# A nanobody against a Bacteroidota response regulator

The starting design is a nanobody (VHH) that sits across helices and an adjoining loop of its target, a two-component system response regulator from Bacteroidota. Every structure and effect on binding here is a computed estimate, not a measurement.

Target sequence: MKKKLMAIDDEKSIRFILESTFKSDYDIISWDNGLDALNDLQSGNLPDLIICDIEMPQMDGFEFITQVRASGFFDDIPLIMLSGKEDSKDKVRCFETGADDYLLKPFNPKELKARISRRLKSRDMFLERFGN

Starting binder: DVQLVESGGGLVHPGGSLRLSCAASGRTSDIFIDGWFRQAPGKDREFVAAINVEDGDTYYADSVQGRFTISRDNDKNSVYLQMNSLKPEDTAVYYCAALVPDPTQVSESFFQYWGRGTQVTVSS

Predicted structure:
């Protein structure tokens, strides 16, 4: 069974690149806004990892992380943030809000693949060692 | 490296059709996504369409959805843009572009390789 990825980005071209990058190795589902993605999580459709854009209308990436990390049900899902601009304040804020990684767009697709694979491997090893 | 050469541009009346071609040469096996972009005079370059080389999935800008069709001939390493129902606002230089998944050079765009462009003019 393939690992499941959730991707959230309001730009359709970015969702196309992400889906194209990951669909051969993962079950990837994308959303164009944080609210619909959050509703999907709340209904029990849990991914193994989340890729989330910072700059989105209505519910931005910071609001989305905040909701994910405040949940007692899905607060431990690994989360990588994507940003369209270089901003050290946003980078620091991402990690302080609970992101596990941060990348600028345009990202290197192979690099993003490697980062995701490493995060999922580390989570599996942790769960094996410390129980569920 | 990858080299891209566009062809098929020209002058056409509103409502007409054109088919653009883009021939790729060089290290073409690394291409992951082919795209078409356009730039009208005095405007920024804008996305038009993209195709995933492996499975043929496509994506279009809202302004061309339903009028333009991107396709690819994997044997010829060629990508095409069929443009129907052309409007004066489609007038632009059209560029073919390619994205590789592990580029060796720094780029400010997801697409690292670009053709020189072909002019499309839609006019009475």

Numbering is sequential along each chain, not by an antibody scheme. The binder's CDR1 rests on target Phe16, Ile17, Ser20 and Thr21. CDR2 follows the same helix from target Lys12 to Lys23. CDR3 covers target Ile14 and Ile17 and reaches the stretch from Lys105 to Lys110. Each round edits the baseline, the best design so far, and edits carry forward only when they produce a new baseline.

## CDR2 and CDR3 along the target helix

Round 1 makes the edit Asp55Glu in CDR2, where the aspartate forms a salt bridge with target Lys23. With this edit, the target is predicted to find the binder a far looser partner. No reliable bound arrangement emerges. Since the charge is unchanged, the extra methylene probably fits this site poorly.

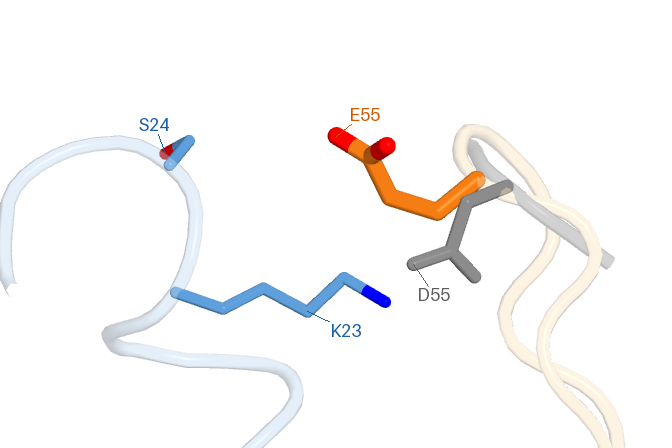
Asp55Glu, with the old side chain in gray, the new one in orange, and target Lys23 and Ser24 in blue. Throughout, dashed lines are the polar contacts of just the one model drawn; the description keeps to bonds found in a majority of the models.

Round 2 tries Tyr59Glu/Leu99Phe/Val106Ile. In CDR2, Tyr59 lies against target Lys12, Ser13 and Phe16; in CDR3, Leu99 meets target Ile17 and Val106 has no lasting contact. The predicted effect on binding is a large improvement, and this becomes the baseline.

Glu59 forms a salt bridge with target Lys12, Phe99 spans target Ile17 and Pro109, and Ile106 stays free. Framework residues Phe47 and Tyr60 also engage target Lys12, while CDR3 gives up hydrogen bonds to target Asn108 and Lys110. Charge pairing and wider hydrophobic coverage may both help, but their shares cannot be separated.

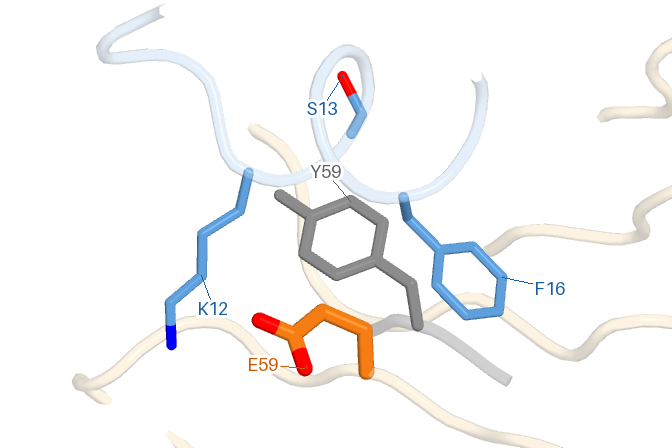
Tyr59Glu beside target Lys12, Ser13 and Phe16.

Round 3 introduces Asn52Tyr/Phe110Trp/Phe111Gly. In CDR2, Asn52 touches target Phe16 and hydrogen-bonds to Ser20. In CDR3, Phe110 nestles among target Ile14, Ile17, Lys105, Pro106 and Phe107, while Phe111 grazes target Ser13 and Ile17. This sequence is predicted to bind far more loosely, and it cannot be placed with confidence. Crowding by the enlarged side chains is one possible cause.

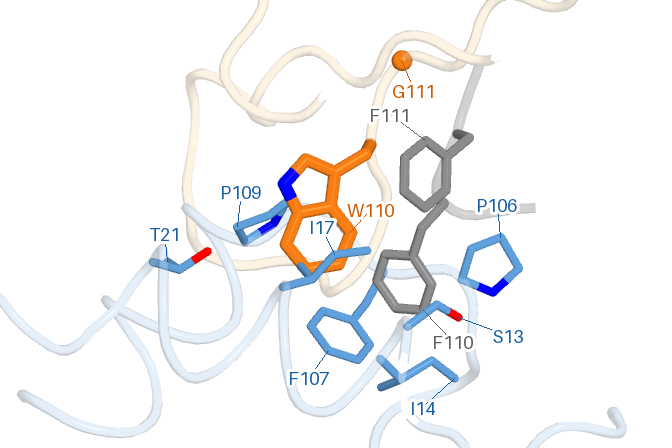
Phe110Trp and Phe111Gly, laid onto the baseline pose near target Ile14, Ile17 and Phe107.

Round 4 tests Ala50Leu/Ser109Val/Phe110Ser. Ala50 in CDR2 touches target Phe16, Ser109 in CDR3 skims target Pro106, and Phe110 sits between the target's helix and loop. The target is expected to find this variant a much looser partner. Leu50 reaches target Ser13 and Phe16, and Val109 meets target Ile14, but Ser110 only brushes Pro106. Binder Asp102 also loses a salt bridge to target Lys110. The added contacts probably cannot replace the aromatic ring.

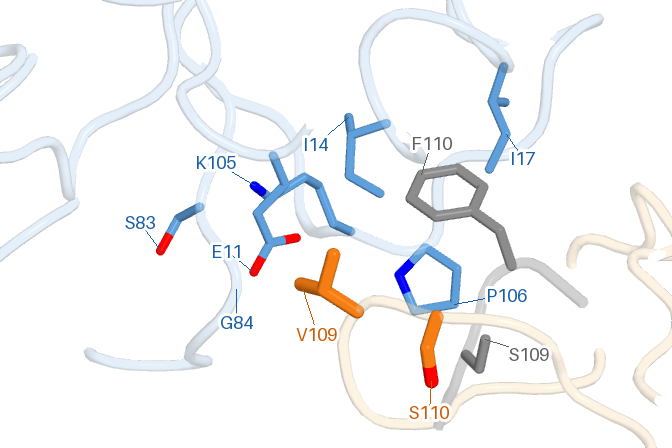
Phe110Ser and Ser109Val near target Ile14, Ile17, Lys105 and Pro106.

## Around target Phe16, Ser20 and Lys23

Round 5 makes Asn52Leu alone, replacing the amide that contacts target Phe16 and Ser20. Judged against the baseline, the computed effect is a large reduction in binding. Leu52 still touches Ser20, but the hydrogen bond and the Phe16 contact are gone. Leucine is similar in size to asparagine, which suggests that the polar amide itself matters.

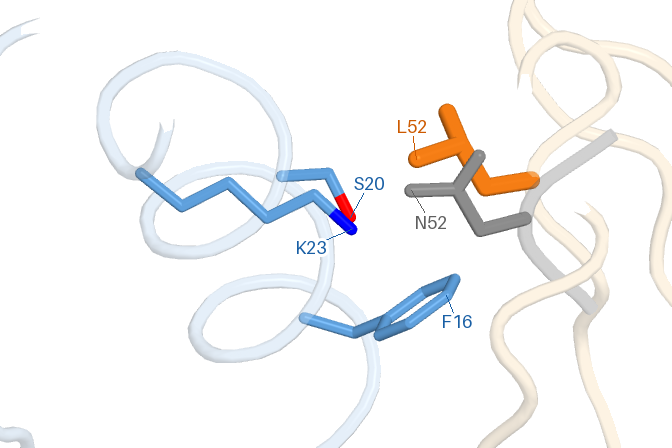
Asn52Leu with target Phe16, Ser20 and Lys23.

Round 6 turns to CDR1 with Phe32Leu, where the ring lies on target Ser20 and Thr21. The edited sequence is predicted to bind more tightly and becomes the baseline. Leu32 keeps only the Ser20 contact, and binder Ile33 now reaches that serine too. A smaller hydrophobic side chain may let CDR1 settle more comfortably against the helix.

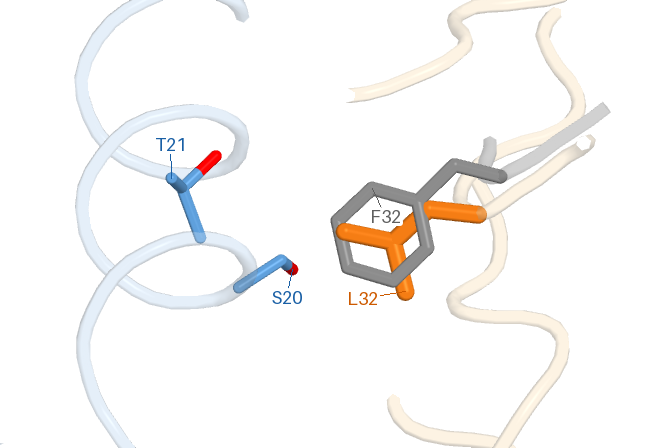
Phe32Leu beside target Ser20 and Thr21.

Round 7 combines Asp57Ser/Pro103Leu/Phe111Ala. Asp57 in CDR2 touches target Phe16 and pairs with Lys23; in CDR3, Pro103 rests on target Asn108 and Pro109, and Phe111 on target Ile17. The target is predicted to find this a far looser partner. All three new residues make faint contact at best, and binder Phe110 loses target Ile14, Lys105 and Pro106. The replaced residues may therefore also help seat that ring.

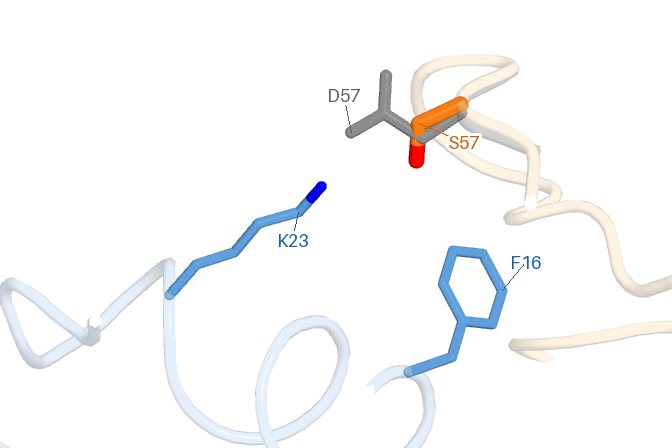
Asp57Ser with target Phe16 and Lys23.

Round 8 tries Asn52Ile/Val100Glu/Ser107Tyr. Asn52 hydrogen-bonds to target Ser20, while Val100 and Ser107 in CDR3 lightly touch target Pro109 and Pro106, respectively. The modelled effect on binding is a large reduction, with no dependable pose to inspect. Losing the amide is a plausible cause, given round 5, although the CDR3 edits may contribute.

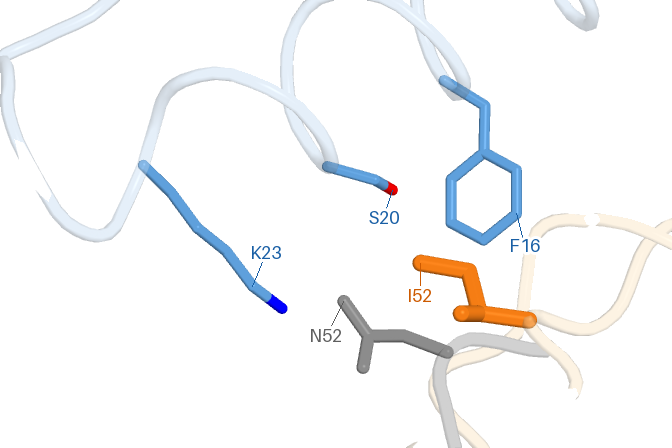
Asn52Ile near target Phe16, Ser20 and Lys23.

Round 9 makes Ile33Val, shortening a CDR1 side chain that contacts target Phe16, Ile17 and Ser20. This sequence is predicted to bind about as tightly as the baseline, which stays in place. Val33 retains Phe16 and Ile17 but not Ser20, so that contact appears to add little.

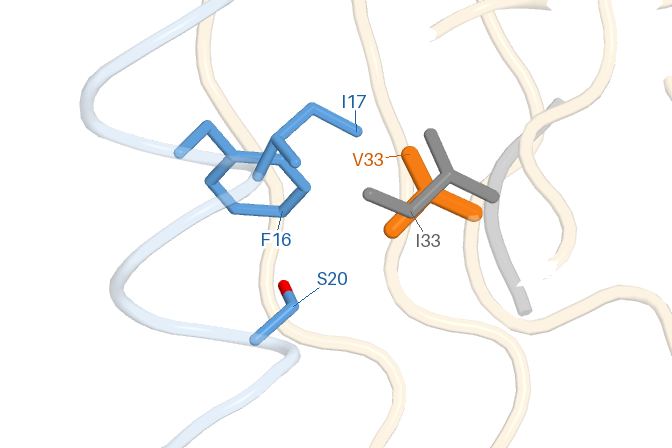
Ile33Val against target Phe16, Ile17 and Ser20.

## The helix face and the neighbouring loop

Round 10 introduces Ile51Phe/Asp55Glu/Phe110Leu. Ile51 in CDR2 grazes target Phe16, Asp55 pairs with target Lys23, and Phe110 spans helix and loop. The target is expected to find this binder a much looser partner. The pose shifts: Leu110 contacts target Ser13, Ile14 and Ile17 but leaves the loop, Glu55 loses the salt bridge, and Phe51 remains marginal. Asp55Glu was already costly alone, so the leucine's share is uncertain.

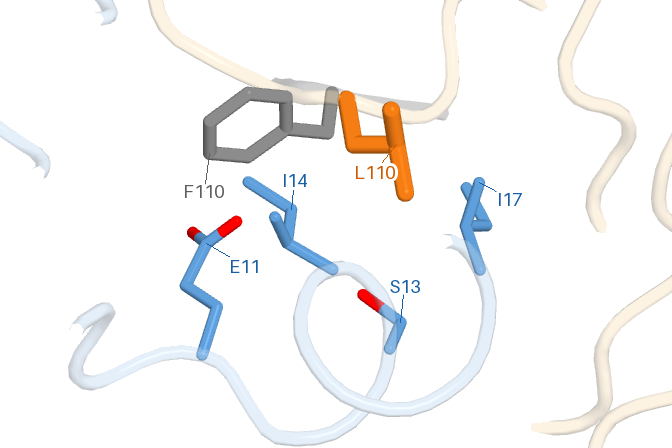
Phe110Leu near target Ser13, Ile14 and Ile17, with the baseline binder laid onto the variant's pose.

Round 11 tests Asn52His/Glu108Met/Ser109Asp. Asn52 engages target Phe16 and Ser20, and the two CDR3 residues skim target Pro106. The predicted effect is a large reduction in binding. Met108 and Asp109 remain peripheral, while His52 touches Ser20 without a hydrogen bond and leaves Phe16. Polarity alone seems insufficient here, perhaps because the bond depends on asparagine's geometry.

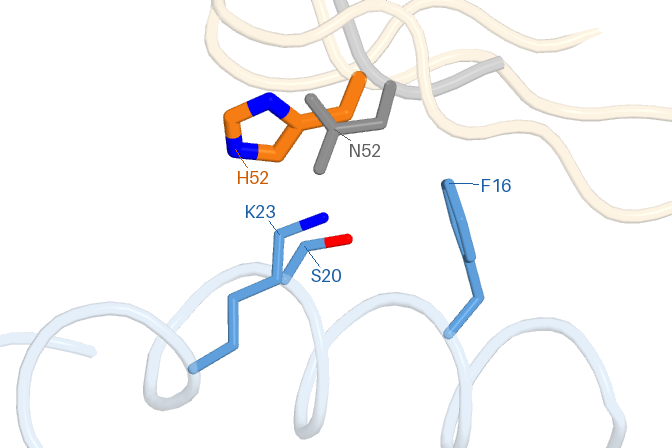
Asn52His beside target Phe16, Ser20 and Lys23.

Round 12 makes Asp55Glu/Glu59Pro/Val100Ile. Asp55 pairs with target Lys23, Glu59 now rests on target Lys12 and Phe16 without a steady salt bridge, and Val100 brushes target Pro109. The sequence is computed to bind far more loosely. Yet Glu55 keeps the Lys23 bridge, Pro59 keeps both neighbours, and Ile100 loses only a faint contact. The contacts do not explain this result.

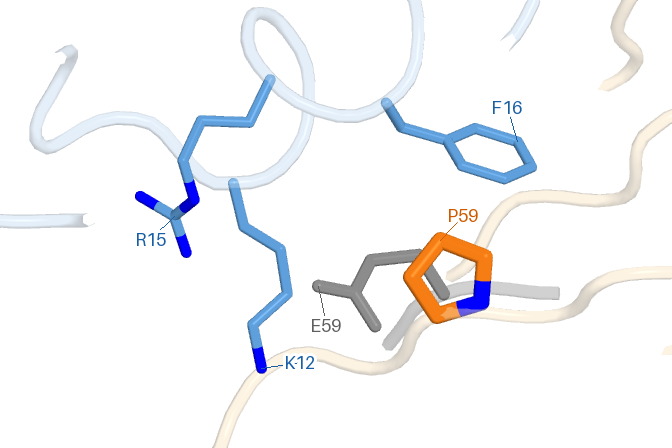
Glu59Pro with target Lys12, Arg15 and Phe16.

Round 13 tries Ile33Arg/Ala50Ser/Phe110Trp. Ile33 and Ala50 both lie against target Phe16, and Phe110 occupies the pocket between helix and loop. The target is predicted to find this a far looser partner, and no trustworthy pose results. Polar groups beside Phe16 may be unfavorable, and tryptophan may be too large for the pocket, but neither is tested alone.

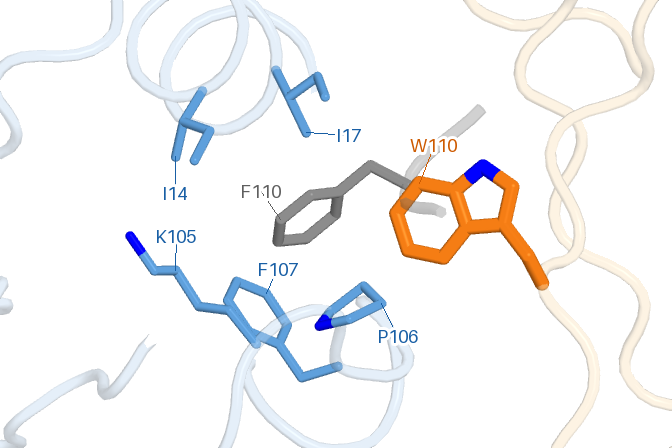
Phe110Trp, laid onto the baseline pose among target Ile14, Ile17, Lys105, Pro106 and Phe107.

## CDR3 and the edges of the interface

Round 14 makes Pro103Asn, where the proline ring rests on target Asn108 and Pro109. The computed effect on binding is a reduction. Asn103 only grazes those residues, and binder Asp102 stops packing against target Lys110 while gaining a salt bridge to target Lys113. Proline probably supplies both a compact contact surface and a useful restraint on CDR3.

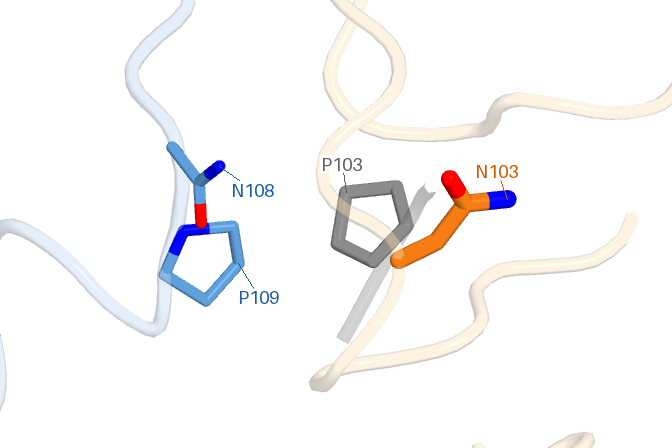
Pro103Asn beside target Asn108 and Pro109.

Round 15 combines Ile33Val/Thr104Glu/Ser107Gly. Ile33 contacts target Phe16, Ile17 and Ser20; in CDR3, Thr104 has no stable partner and Ser107 skims target Pro106. This sequence is predicted to bind more tightly and becomes the baseline.

Val33 keeps only Phe16, Glu104 and Gly107 add no contacts, and binder Ile106 gains target Phe107. Because Ile33Val alone was neutral, the gain probably involves one or both CDR3 edits. Glycine's flexibility might let the loop bring Ile106 closer.

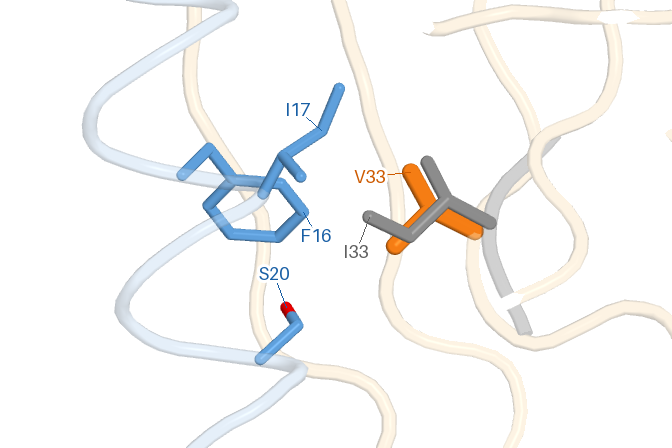
Ile33Val with target Phe16, Ile17 and Ser20.

Round 16 tests Glu59Tyr/Val100Asp/Ile106Ser. Glu59 touches target Lys12 and Phe16, Val100 has no lasting contact, and Ile106 lies along target Pro106, Phe107 and Asn108. The target is expected to find this a much looser partner. Tyr59 keeps the same neighbours and Asp100 stays free, but Ser106 merely brushes Asn108. Binder Asn52 also loses target Phe16, and Phe110 loses target Ile17. Reduced hydrophobic coverage of the loop is a likely contributor.

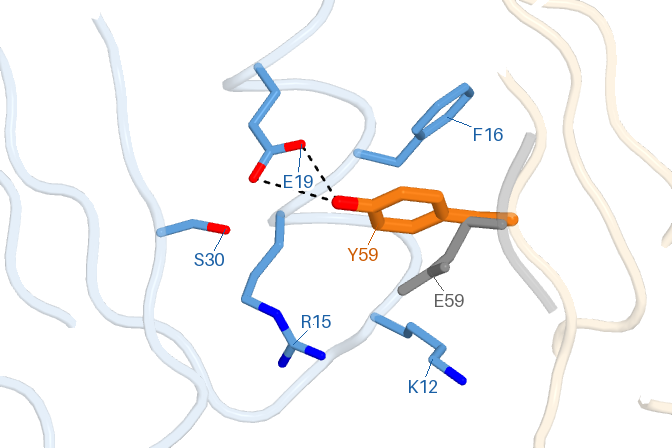
Glu59Tyr near target Lys12, Arg15, Phe16 and Glu19.

Round 17 introduces Leu32Gly/Asp102Tyr/Phe111Trp. Leu32 touches target Ser20, Asp102 forms a salt bridge with target Lys110, and Phe111 rests on target Ile17. The predicted effect on binding is a large reduction. Gly32 and Tyr102 make no steady contact, and binder Ile106 loses target Phe107. Trp111 adds target Ser13, apparently too little to offset the lost packing and charge pair.

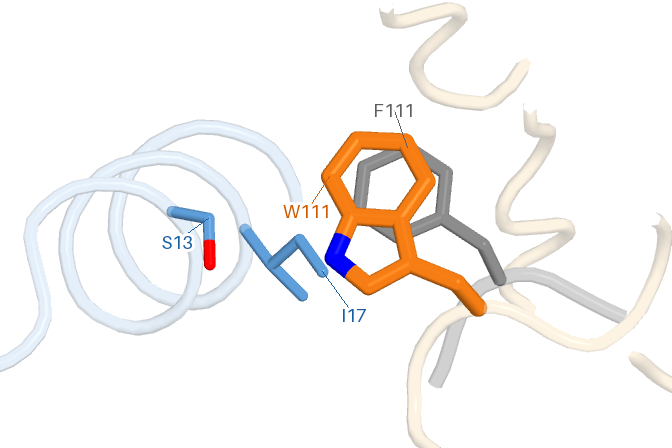
Phe111Trp beside target Ser13 and Ile17.

## The interface as a whole

The best design comes from round 15 and is predicted to bind far better than the start. It carries Phe32Leu/Ile33Val/Tyr59Glu/Leu99Phe/Thr104Glu/Val106Ile/Ser107Gly.

Final binder: DVQLVESGGGLVHPGGSLRLSCAASGRTSDILVDGWFRQAPGKDREFVAAINVEDGDTEYADSVQGRFTISRDNDKNSVYLQMNSLKPEDTAVYYCAAFVPDPEQIGESFFQYWGRGTQVTVSS

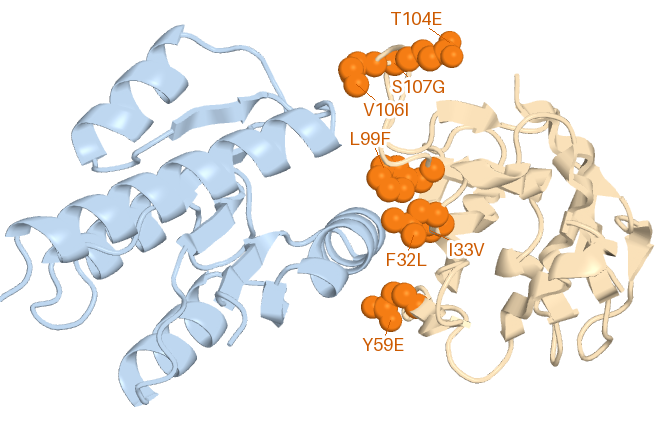
The final complex, with the target in pale blue, the binder in pale orange, and side chains that differ from the start as orange spheres.

The predictions favor a hydrophobic centre. Binder Phe110 fills the space between helix and loop, Phe99 and Phe111 cover target Ile17, and Pro103 and Ile106 follow the target from Pro106 to Pro109. Along the helix, modest nonpolar side chains suit the binder: leucine at 32, valine or isoleucine at 33, and alanine at 50.

Around that centre, they favor well-fitted polar partners. Binder Asn52 hydrogen-bonds to target Ser20, and acidic residues face the target's lysines: Asp55 and Asp57 at Lys23, Glu59 and framework Asp62 at Lys12, and Asp102 at Lys110.

Single edits give the clearest predicted warnings, against lengthening Asp55, removing the amide of Asn52 or giving up Pro103. Combined edits also suggest avoiding larger or smaller replacements for Phe110, polar residues at the hydrophobic contacts, and loss of the acidic side chains that face the lysines.